The target is a peptidase from Mycobacteriaceae, with the sequence: MRRLARFNKYVTNPLQRLWASRLPYMAVIEHTGRKSGKAYRTPVMAFVDAKAISVVLNYGEKSDWVRNVQAAGNAGVVHRGKRYHLTKPRIIPATDQKARLVASLAPRV

The starting design is a 78-residue minibinder, with the sequence: KTFEERFSIAYLSRIFDILAEYDLSDDEQFDKLEKAYKFGMKKAREYKKENGGNASKAEIKALVEKVAAEARKKLFGQ

Computed backbone of the complex, before any changes:
């Protein structure tokens, strides 16, 4: 009874996970695990303009999402409720500021 | 920039630094961020109601540090 009543319980709601992308200084990175092939979503602080993104790397350049994006050479980005395709990722090493991942953006459907 | 925007930018920057100290899953990151954001914005609105929206840069910084410390304790028991 209890097990059956909870069978269809949703663990997460993908639409609610997109709230973070609605803020002008935040984005959600959609990336694919380089070994698992699974889809992941990672909230980040980012500066987004018409054709580019600069993402703050709080864990530095060796985090799993950064490695996945570098390995694929692309990612999805959700920012202010709009979807983008990220290409040409490259790392700007830390200086007085945290390291950043910079990349090109193009709109998606 | 409004008081809420000035607060939220600085506050979320501090929250991301805090979350980076933990090995969180995707779902945990979104969950903790959502809870931290809701908590922080509630505190910011209370502050604005009591003190007005003309807080200085230094006042924003002090508020952010106080509220972020409270959020860490609420989220992780620290």
């Amino acid at each position: 009874m209890r097990r059956l009543a909870r069978f269809n319980k949703y663990v997460t709601n993908p639409l609610q996970r997109l709230w973070a992308s609605r803020l002008p200084y935040m984005a959600v990175i959609e990336h694919t695990g380089r070994k698992s092939g699974k889809a992941y979503r990672t909230p980040v602080m980012a500066f987004v303009d018409a054709k580019a993104i600069s993402v703050v790397l709080n864990y530095g350049e060796k985090s799993d999402w950064v490695r996945n994006v570098q390995a694929a050479g692309n990612a999805g980005v959700v920012h202010r409720g709009k979807r983008y395709h990220l290409t040409k990722p490259r790392i700007i090493p830390a200086t007085d500021q945290k390291a950043r991942l910079v990349a090109s953006l193009a709109p998606r459907v | 920039k409004t008081f809420e925007e000035r607060f939220s930018i600085a506050y979320l920057s501090r929250i991301f630094d805090i979350l980076a100290e933990y090995d969180l899953s995707d779902d945990e990151q979104f969950d903790k961020l959502e809870k931290a954001y809701k908590f922080g914005m509630k505190k910011a609105r209370e502050y604005k109601k009591e003190n007005g929206g003309n807080a200085s840069k230094a006042e924003i910084k002090a508020l952010v540090e106080k509220v972020a410390a409270e959020a860490r304790k609420k989220l992780f028991g620290q």

The site centres on a largely nonpolar patch of target strands that includes Met26, Val28, Pro43, Val44, Met45 and Phe47. Around it lie a helix bearing Trp19 and loops bearing Tyr25, Asn58, Tyr59 and Lys98.

The starting binder covers this surface with two helices. On helix 1, Ser8, Ile9 and Leu12 meet target Tyr25, Phe16 rests on the strands, and Asp17 forms a salt bridge with target Lys98. On helix 2, Gln29, Phe30 and Leu33 gather around target Pro43, while Leu33, Glu34 and Tyr37 contact target Trp19. All structures, and all verdicts on whether a substitution strengthens, weakens or maintains binding, come from computation rather than measurement.

## Leu19 to Phe

Changing Leu19 to Phe in binder helix 1 is expected to help. The leucine only grazes target Tyr59, whereas the phenylalanine packs against it, probably because the larger ring reaches further and offers a broad surface to the tyrosine. This mutant becomes the running best.

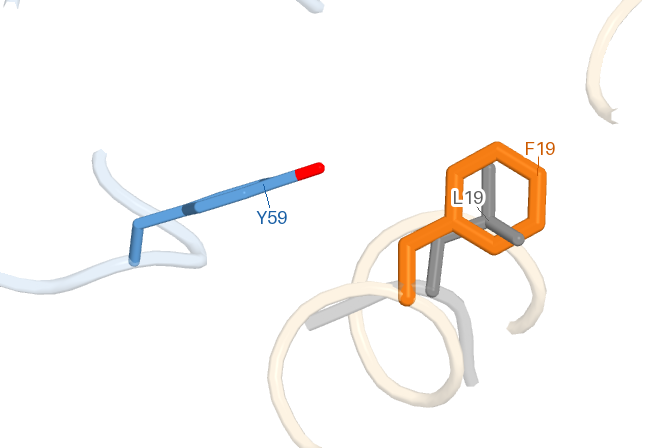
Leu19 to Phe is shown beside target Tyr59, with the old side chain in gray, the new one in orange and the target in blue. Each close-up shows one of several predicted models, with close polar atoms joined by dashes; the description keeps to bonds found in a majority of the models.

## Phe16 to Ile

Phe16 to Ile, in helix 1, is expected to hurt severely. Phe16 lies against target Met26, Pro43, Val44, Met45 and Asn58, and with isoleucine the binder cannot be placed reliably. Nonpolar character alone seems insufficient here, and isoleucine's branch next to the backbone may fit poorly. Phe16 stays.

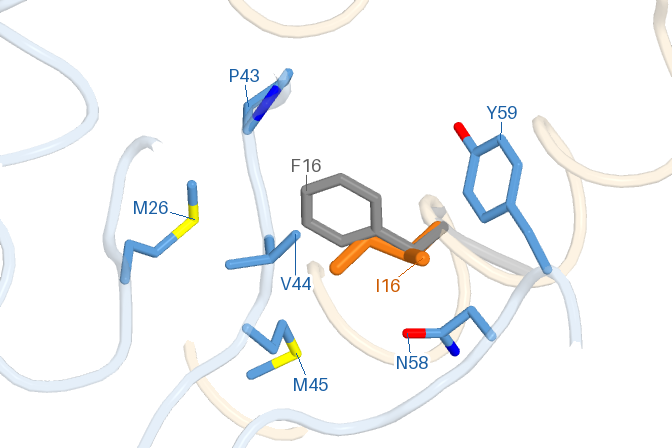
Phe16 to Ile is overlaid on the earlier pose, among target Met26, Pro43, Val44, Met45, Asn58 and Tyr59.

## Gln29 to Ala

Little change is expected from Gln29 to Ala in helix 2. The glutamine contacts target Pro43 and Tyr59 and hydrogen-bonds to the latter, while alanine keeps only the Pro43 contact. The glutamine's links to Tyr59 therefore appear to bring little net benefit. The substitution is not adopted.

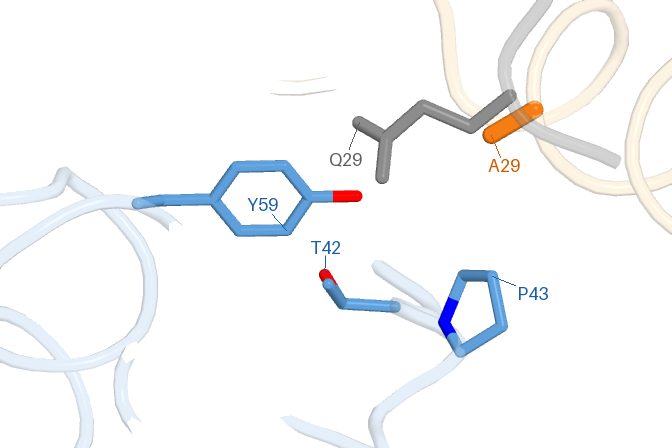
Gln29 to Ala is shown with target Thr42, Pro43 and Tyr59.

## Ser8 to Glu

Ser8 to Glu, in helix 1, is expected to help and is carried forward. The serine's hydrogen bond to target Tyr25 gives way to packing on that residue, which glutamate's longer carbon chain can supply. Binder Ile9 and Ser13 also gain contact with target Met45, and binder Leu33 with target Met26, suggesting a closer fit over the methionines.

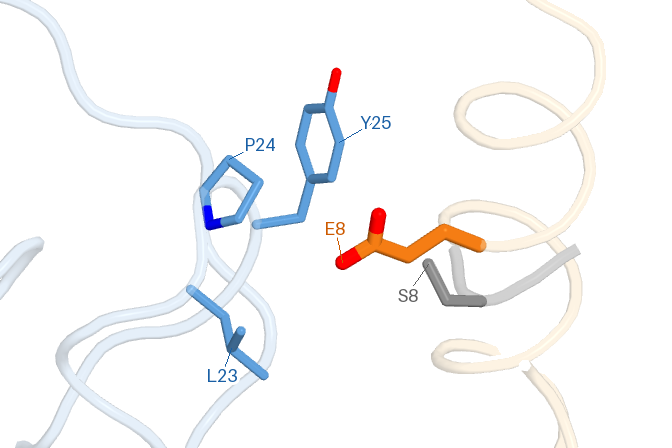
Ser8 to Glu is shown with target Leu23, Pro24 and Tyr25.

## Glu5 to Lys

The charge reversal Glu5 to Lys, early in helix 1, is expected to hurt greatly. Glu5 only brushes target Tyr25, and the lysine has no lasting contact. Binder Ile9 also loses its packing on target Met45, but these small changes do not readily explain so large an effect. Glu5 is retained.

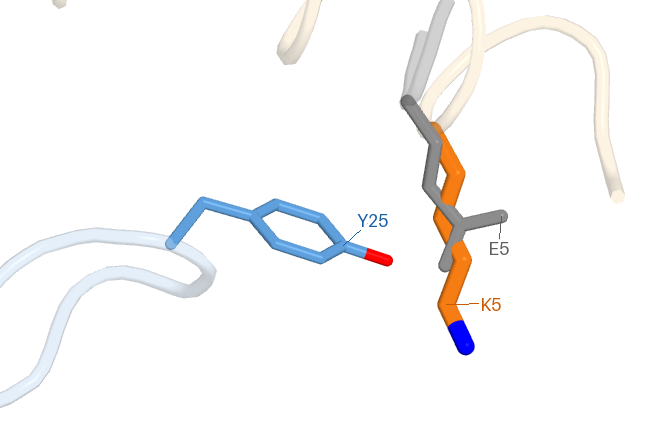
Glu5 to Lys is shown with target Tyr25.

## Ser13 to Asn, Gln29 to Ile and Lys35 to Ile

Together, Ser13 to Asn in helix 1 and Gln29 to Ile and Lys35 to Ile in helix 2 are expected to help. Asn13 keeps the serine's packing on target Met45 and backbone hydrogen bond to target Asn58, and adds another hydrogen bond to Asn58. Ile29 still contacts target Pro43 and trades a hydrogen bond to target Tyr59 for nonpolar packing. Binder position 35 has no stable target contact in either form.

Elsewhere, binder Phe16 reaches target Tyr59 and binder Asp26 gains contacts with target Arg41 and Thr42, while binder Leu33 leaves target Pro43. No single substitution can be credited, and all three enter the running best.

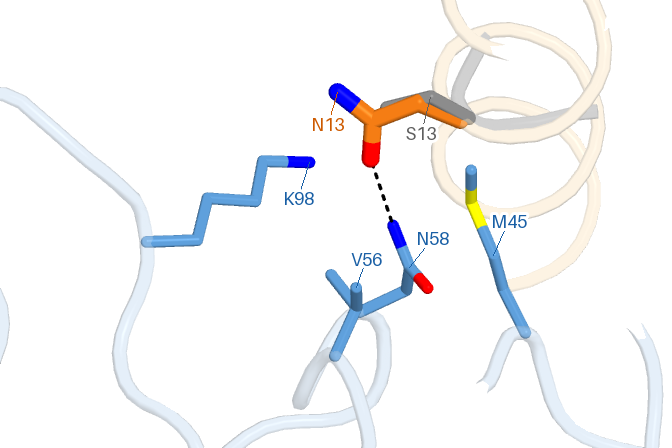
Ser13 to Asn is shown with target Met45, Val56, Asn58 and Lys98.

## Asp23 to Gly

In the loop between the two binder helices, Asp23 to Gly is expected to help. The aspartate has no steady partner and the glycine only skims target Tyr59, but binder Phe19 and Leu24 now form backbone hydrogen bonds to that tyrosine. Glycine's flexibility may let the loop turn its backbone toward it. Some contacts lapse, including a salt bridge from binder Asp27 to target Arg17. Gly23 is carried forward.

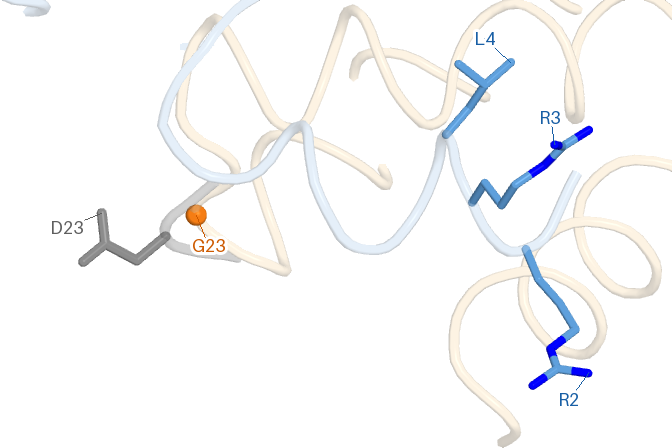
Asp23 to Gly is shown with target Arg2, Arg3 and Leu4.

## Asn13 to Asp, Phe16 to Tyr and Tyr37 to Phe

A mutant combining Asn13 to Asp, Phe16 to Tyr and Tyr37 to Phe is expected to hurt binding badly. The binder shifts, and none of the new residues holds a target contact. Position 13 leaves target Met45 and Asn58, position 16 leaves the central patch, and position 37 leaves target Trp19 and Leu23. A new charge or hydroxyl near the nonpolar strands could be responsible, but the effects cannot be separated. The mutant is discarded.

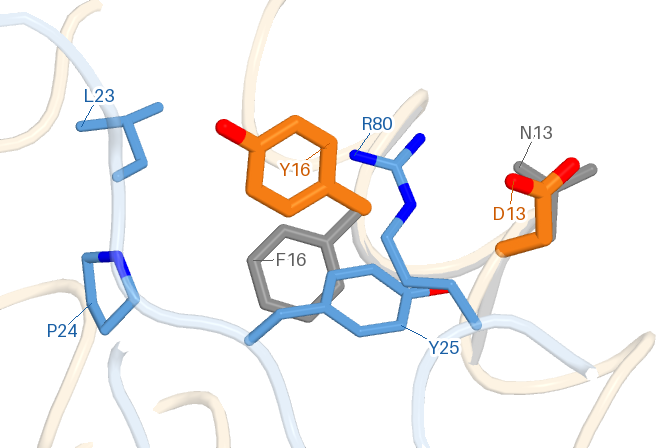
Phe16 to Tyr and Asn13 to Asp are shown with the old binder laid onto the new pose, alongside target Leu23, Pro24, Tyr25 and Arg80.

## Asp31 to Glu

Asp31 to Glu, in helix 2, is expected to be neutral. The aspartate lightly touches target Lys9 and Gln16, and the glutamate only Gln16. A longer acidic side chain seems to find no firm partner at this edge of the site, and Asp31 remains.

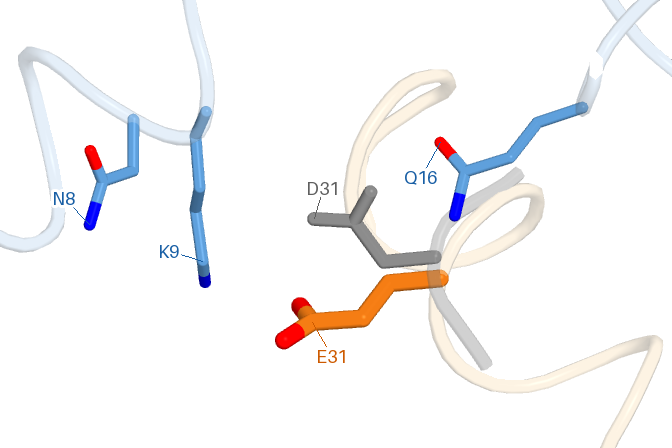
Asp31 to Glu is shown with target Asn8, Lys9 and Gln16.

## Phe16 to Leu

Binding is expected to stay about the same with Phe16 to Leu. Leucine misses target Pro43 but still covers Met26, Val44, Met45 and Asn58. The binder's backbone bonds to target Tyr59 disappear, while binder Leu12 and Asp27 regain target Met26 and Arg17, respectively. The contrast with isoleucine suggests that side-chain shape matters more here than aromaticity. The running best keeps Phe16.

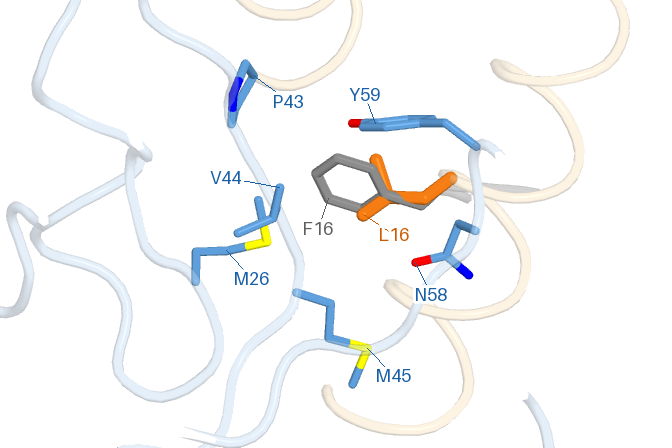
Phe16 to Leu is shown among target Met26, Pro43, Val44, Met45, Asn58 and Tyr59.

## Ile9 to Leu

Ile9 to Leu, in helix 1, is expected to hurt and is not kept. Both isomers contact target Tyr25, Met45 and Phe47, but binder Asn13 loses its backbone hydrogen bond to target Asn58. Moving the side-chain branch may subtly alter how the helix sits one turn further on.

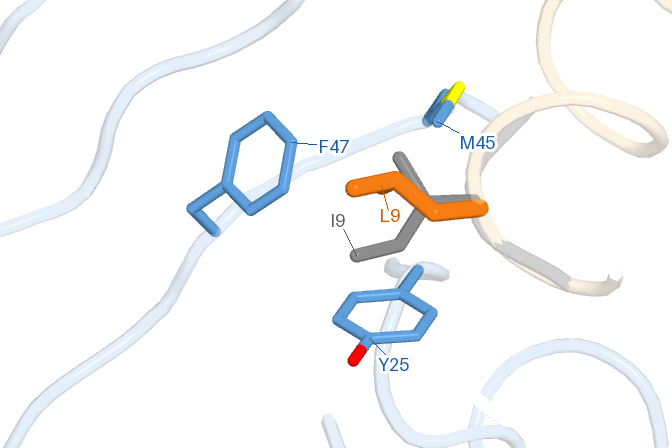
Ile9 to Leu is shown with target Tyr25, Met45 and Phe47.

## Glu8 to Ala

Shortening Glu8 to Ala is expected to hurt considerably. The alanine contacts target Pro24 instead of Tyr25, and the binder moves, bringing its Glu5 against target Arg22 and Leu23. Binder Ile9 loses target Tyr25 and Met45, and binder Asn13 also leaves Met45. As with the earlier gain over serine, this suggests that glutamate's reach helps position helix 1. Glu8 stays.

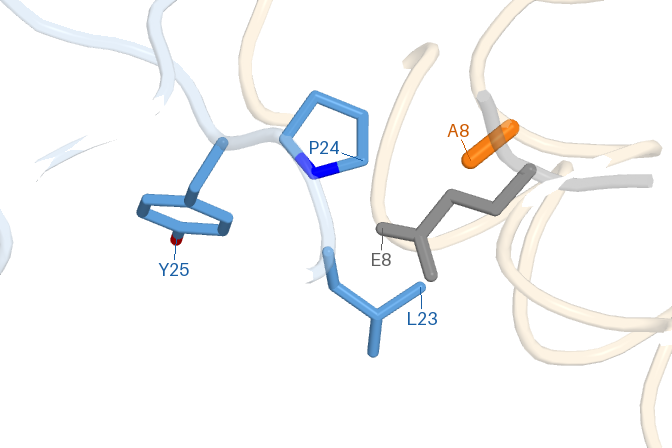
Glu8 to Ala is shown with target Leu23, Pro24 and Tyr25.

## Glu8 to Gln, Asn13 to Lys and Ile29 to Val

The combination of Glu8 to Gln, Asn13 to Lys and Ile29 to Val is expected to hurt. Gln8 keeps target Tyr25 and adds Pro24. Lys13 stays on target Met45 but loses the hydrogen bonds to Asn58 and brings a like charge near target Arg100. The smaller Val29 holds target Pro43 without reaching Tyr59, and binder Ile9 leaves target Met45. Repulsion and lost contacts may both contribute, but no substitution is tested alone. None is retained.

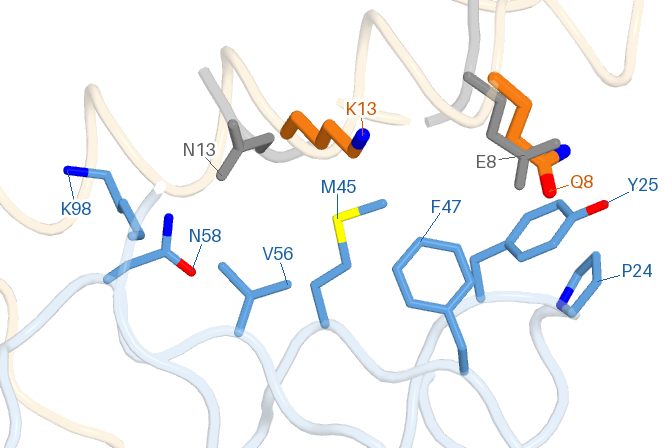
Asn13 to Lys and Glu8 to Gln are shown with target residues including Pro24, Tyr25, Met45, Asn58 and Lys98.

## Asp26 to Ser

No appreciable effect is expected from Asp26 to Ser, near the start of helix 2. The aspartate lies along target Arg41, Thr42 and Pro43 and hydrogen-bonds to Thr42. Serine contacts only Thr42 but preserves that bond, and binder Asp27 gains a salt bridge to target Arg17. A small polar side chain appears sufficient. The running best is unchanged.

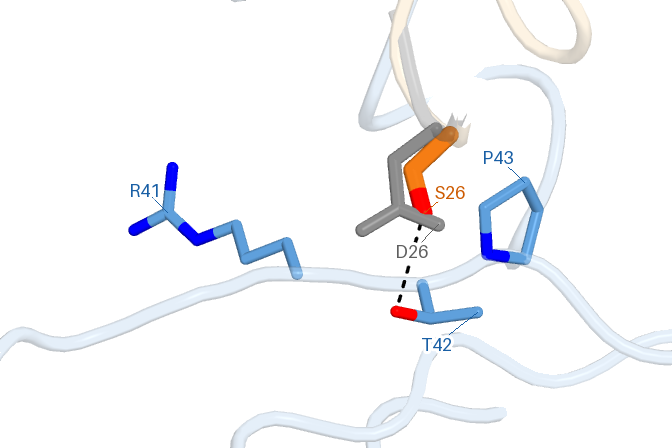
Asp26 to Ser is shown with target Arg41, Thr42 and Pro43.

## Ile29 to Phe

Enlarging Ile29 to Phe is expected to hurt sharply. The ring keeps contact with target Pro43 but not Tyr59. Also lost are the backbone bonds from binder Phe19 and Leu24 to target Tyr59, and the bond from binder Asp26 to target Thr42. Since alanine is tolerated here in an earlier design, crowding is a plausible cause. Ile29 is retained.

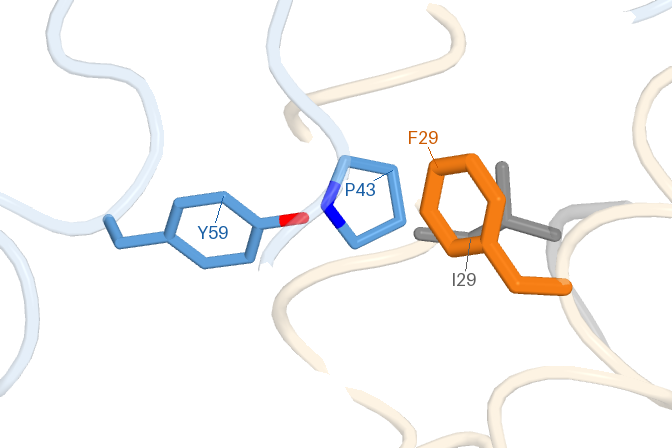
Ile29 to Phe is shown with target Pro43 and Tyr59.

## Asp26 to Ile

Asp26 to Ile is expected to hurt severely and is set aside. Whereas the aspartate sits against target Arg41, Thr42 and Pro43, the mutant has no dependable placement, so its contacts cannot be read. Unlike aspartate or serine, isoleucine has a side chain that cannot hydrogen-bond to Thr42, and its branched bulk may also fit poorly.

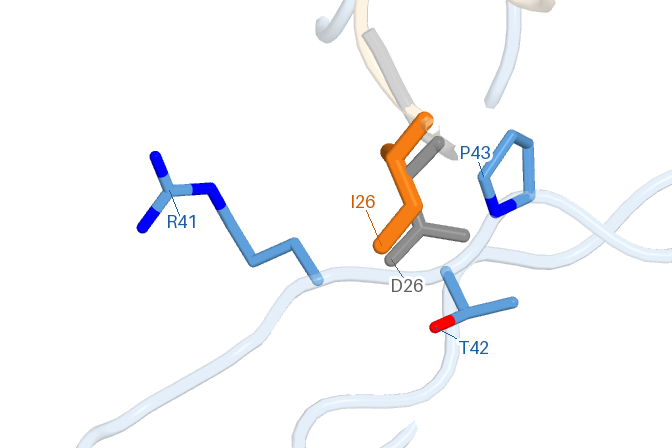
Asp26 to Ile is overlaid on the earlier pose, beside target Arg41, Thr42 and Pro43.

## Asp31 to Asn

Asp31 to Asn is expected neither to help nor to hurt. Glancing contacts with target Lys9 and Gln16 give way to hydrogen bonds with target Gln16 and the Tyr10 backbone, and binder Asp27 adds a backbone bond to target Thr12. Such peripheral bonds may merely replace bonds to water. The substitution is not adopted.

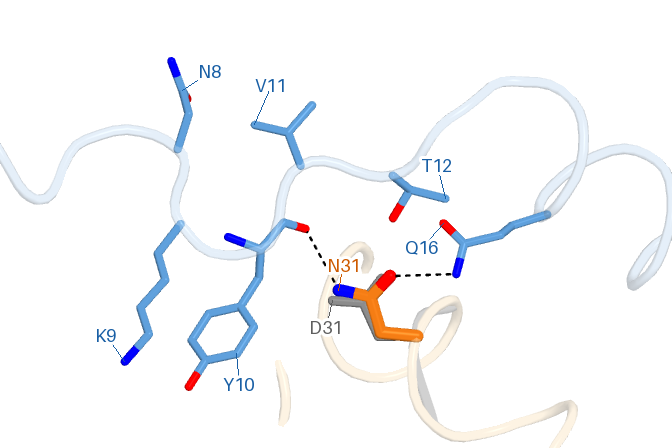
Asp31 to Asn is shown with target Asn8, Lys9, Tyr10, Val11, Thr12 and Gln16.

## The resulting design

The best design overall carries Ser8 to Glu, Ser13 to Asn, Leu19 to Phe, Asp23 to Gly, Gln29 to Ile and Lys35 to Ile. It is predicted to bind far better than the starting design, with a confidently modelled interface.

Its sequence is: KTFEERFEIAYLNRIFDIFAEYGLSDDEIFDKLEIAYKFGMKKAREYKKENGGNASKAEIKALVEKVAAEARKKLFGQ

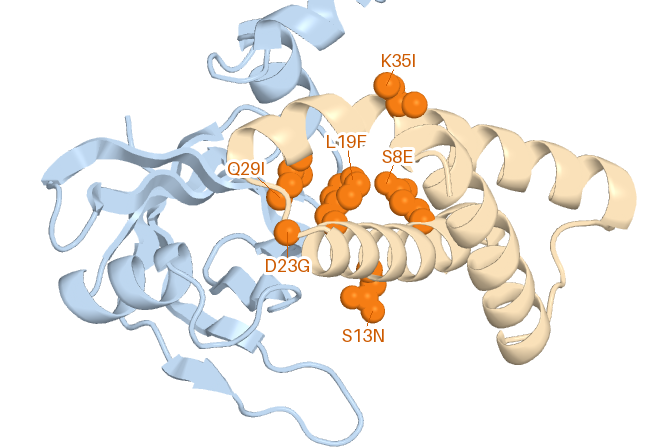
The whole final complex shows the target in pale blue and the binder in pale orange, with side chains that differ from the start as orange spheres.

## What the target wants from a binder

The predictions favor closely fitted nonpolar side chains over the target strands. On binder helix 1, this means Phe or Leu rather than Ile at position 16, and Ile rather than Leu at position 9. Glu at position 8, against target Tyr25, is preferred to Ser or Ala. Binder Asn13 and Asp17 supply polar partners for target Asn58 and Lys98, although neither is tested alone.

Around target Tyr59, the predictions favor Phe at binder position 19 and Gly at 23, with the nearby backbone providing hydrogen bonds. Position 29 accommodates a small or medium side chain such as Ile, and position 26 a short polar one, Asp or Ser, that bonds to target Thr42. Binder Phe30, Leu33, Glu34 and Tyr37 cover the region around target Trp19, with individual preferences unresolved, while position 31 accepts Asp, Glu or Asn.

The changes predicted to be most harmful, and so best avoided, are Ile at binder position 16 or 26, Phe at 29, Ala at 8 and, for reasons the contacts leave unclear, Lys at 5.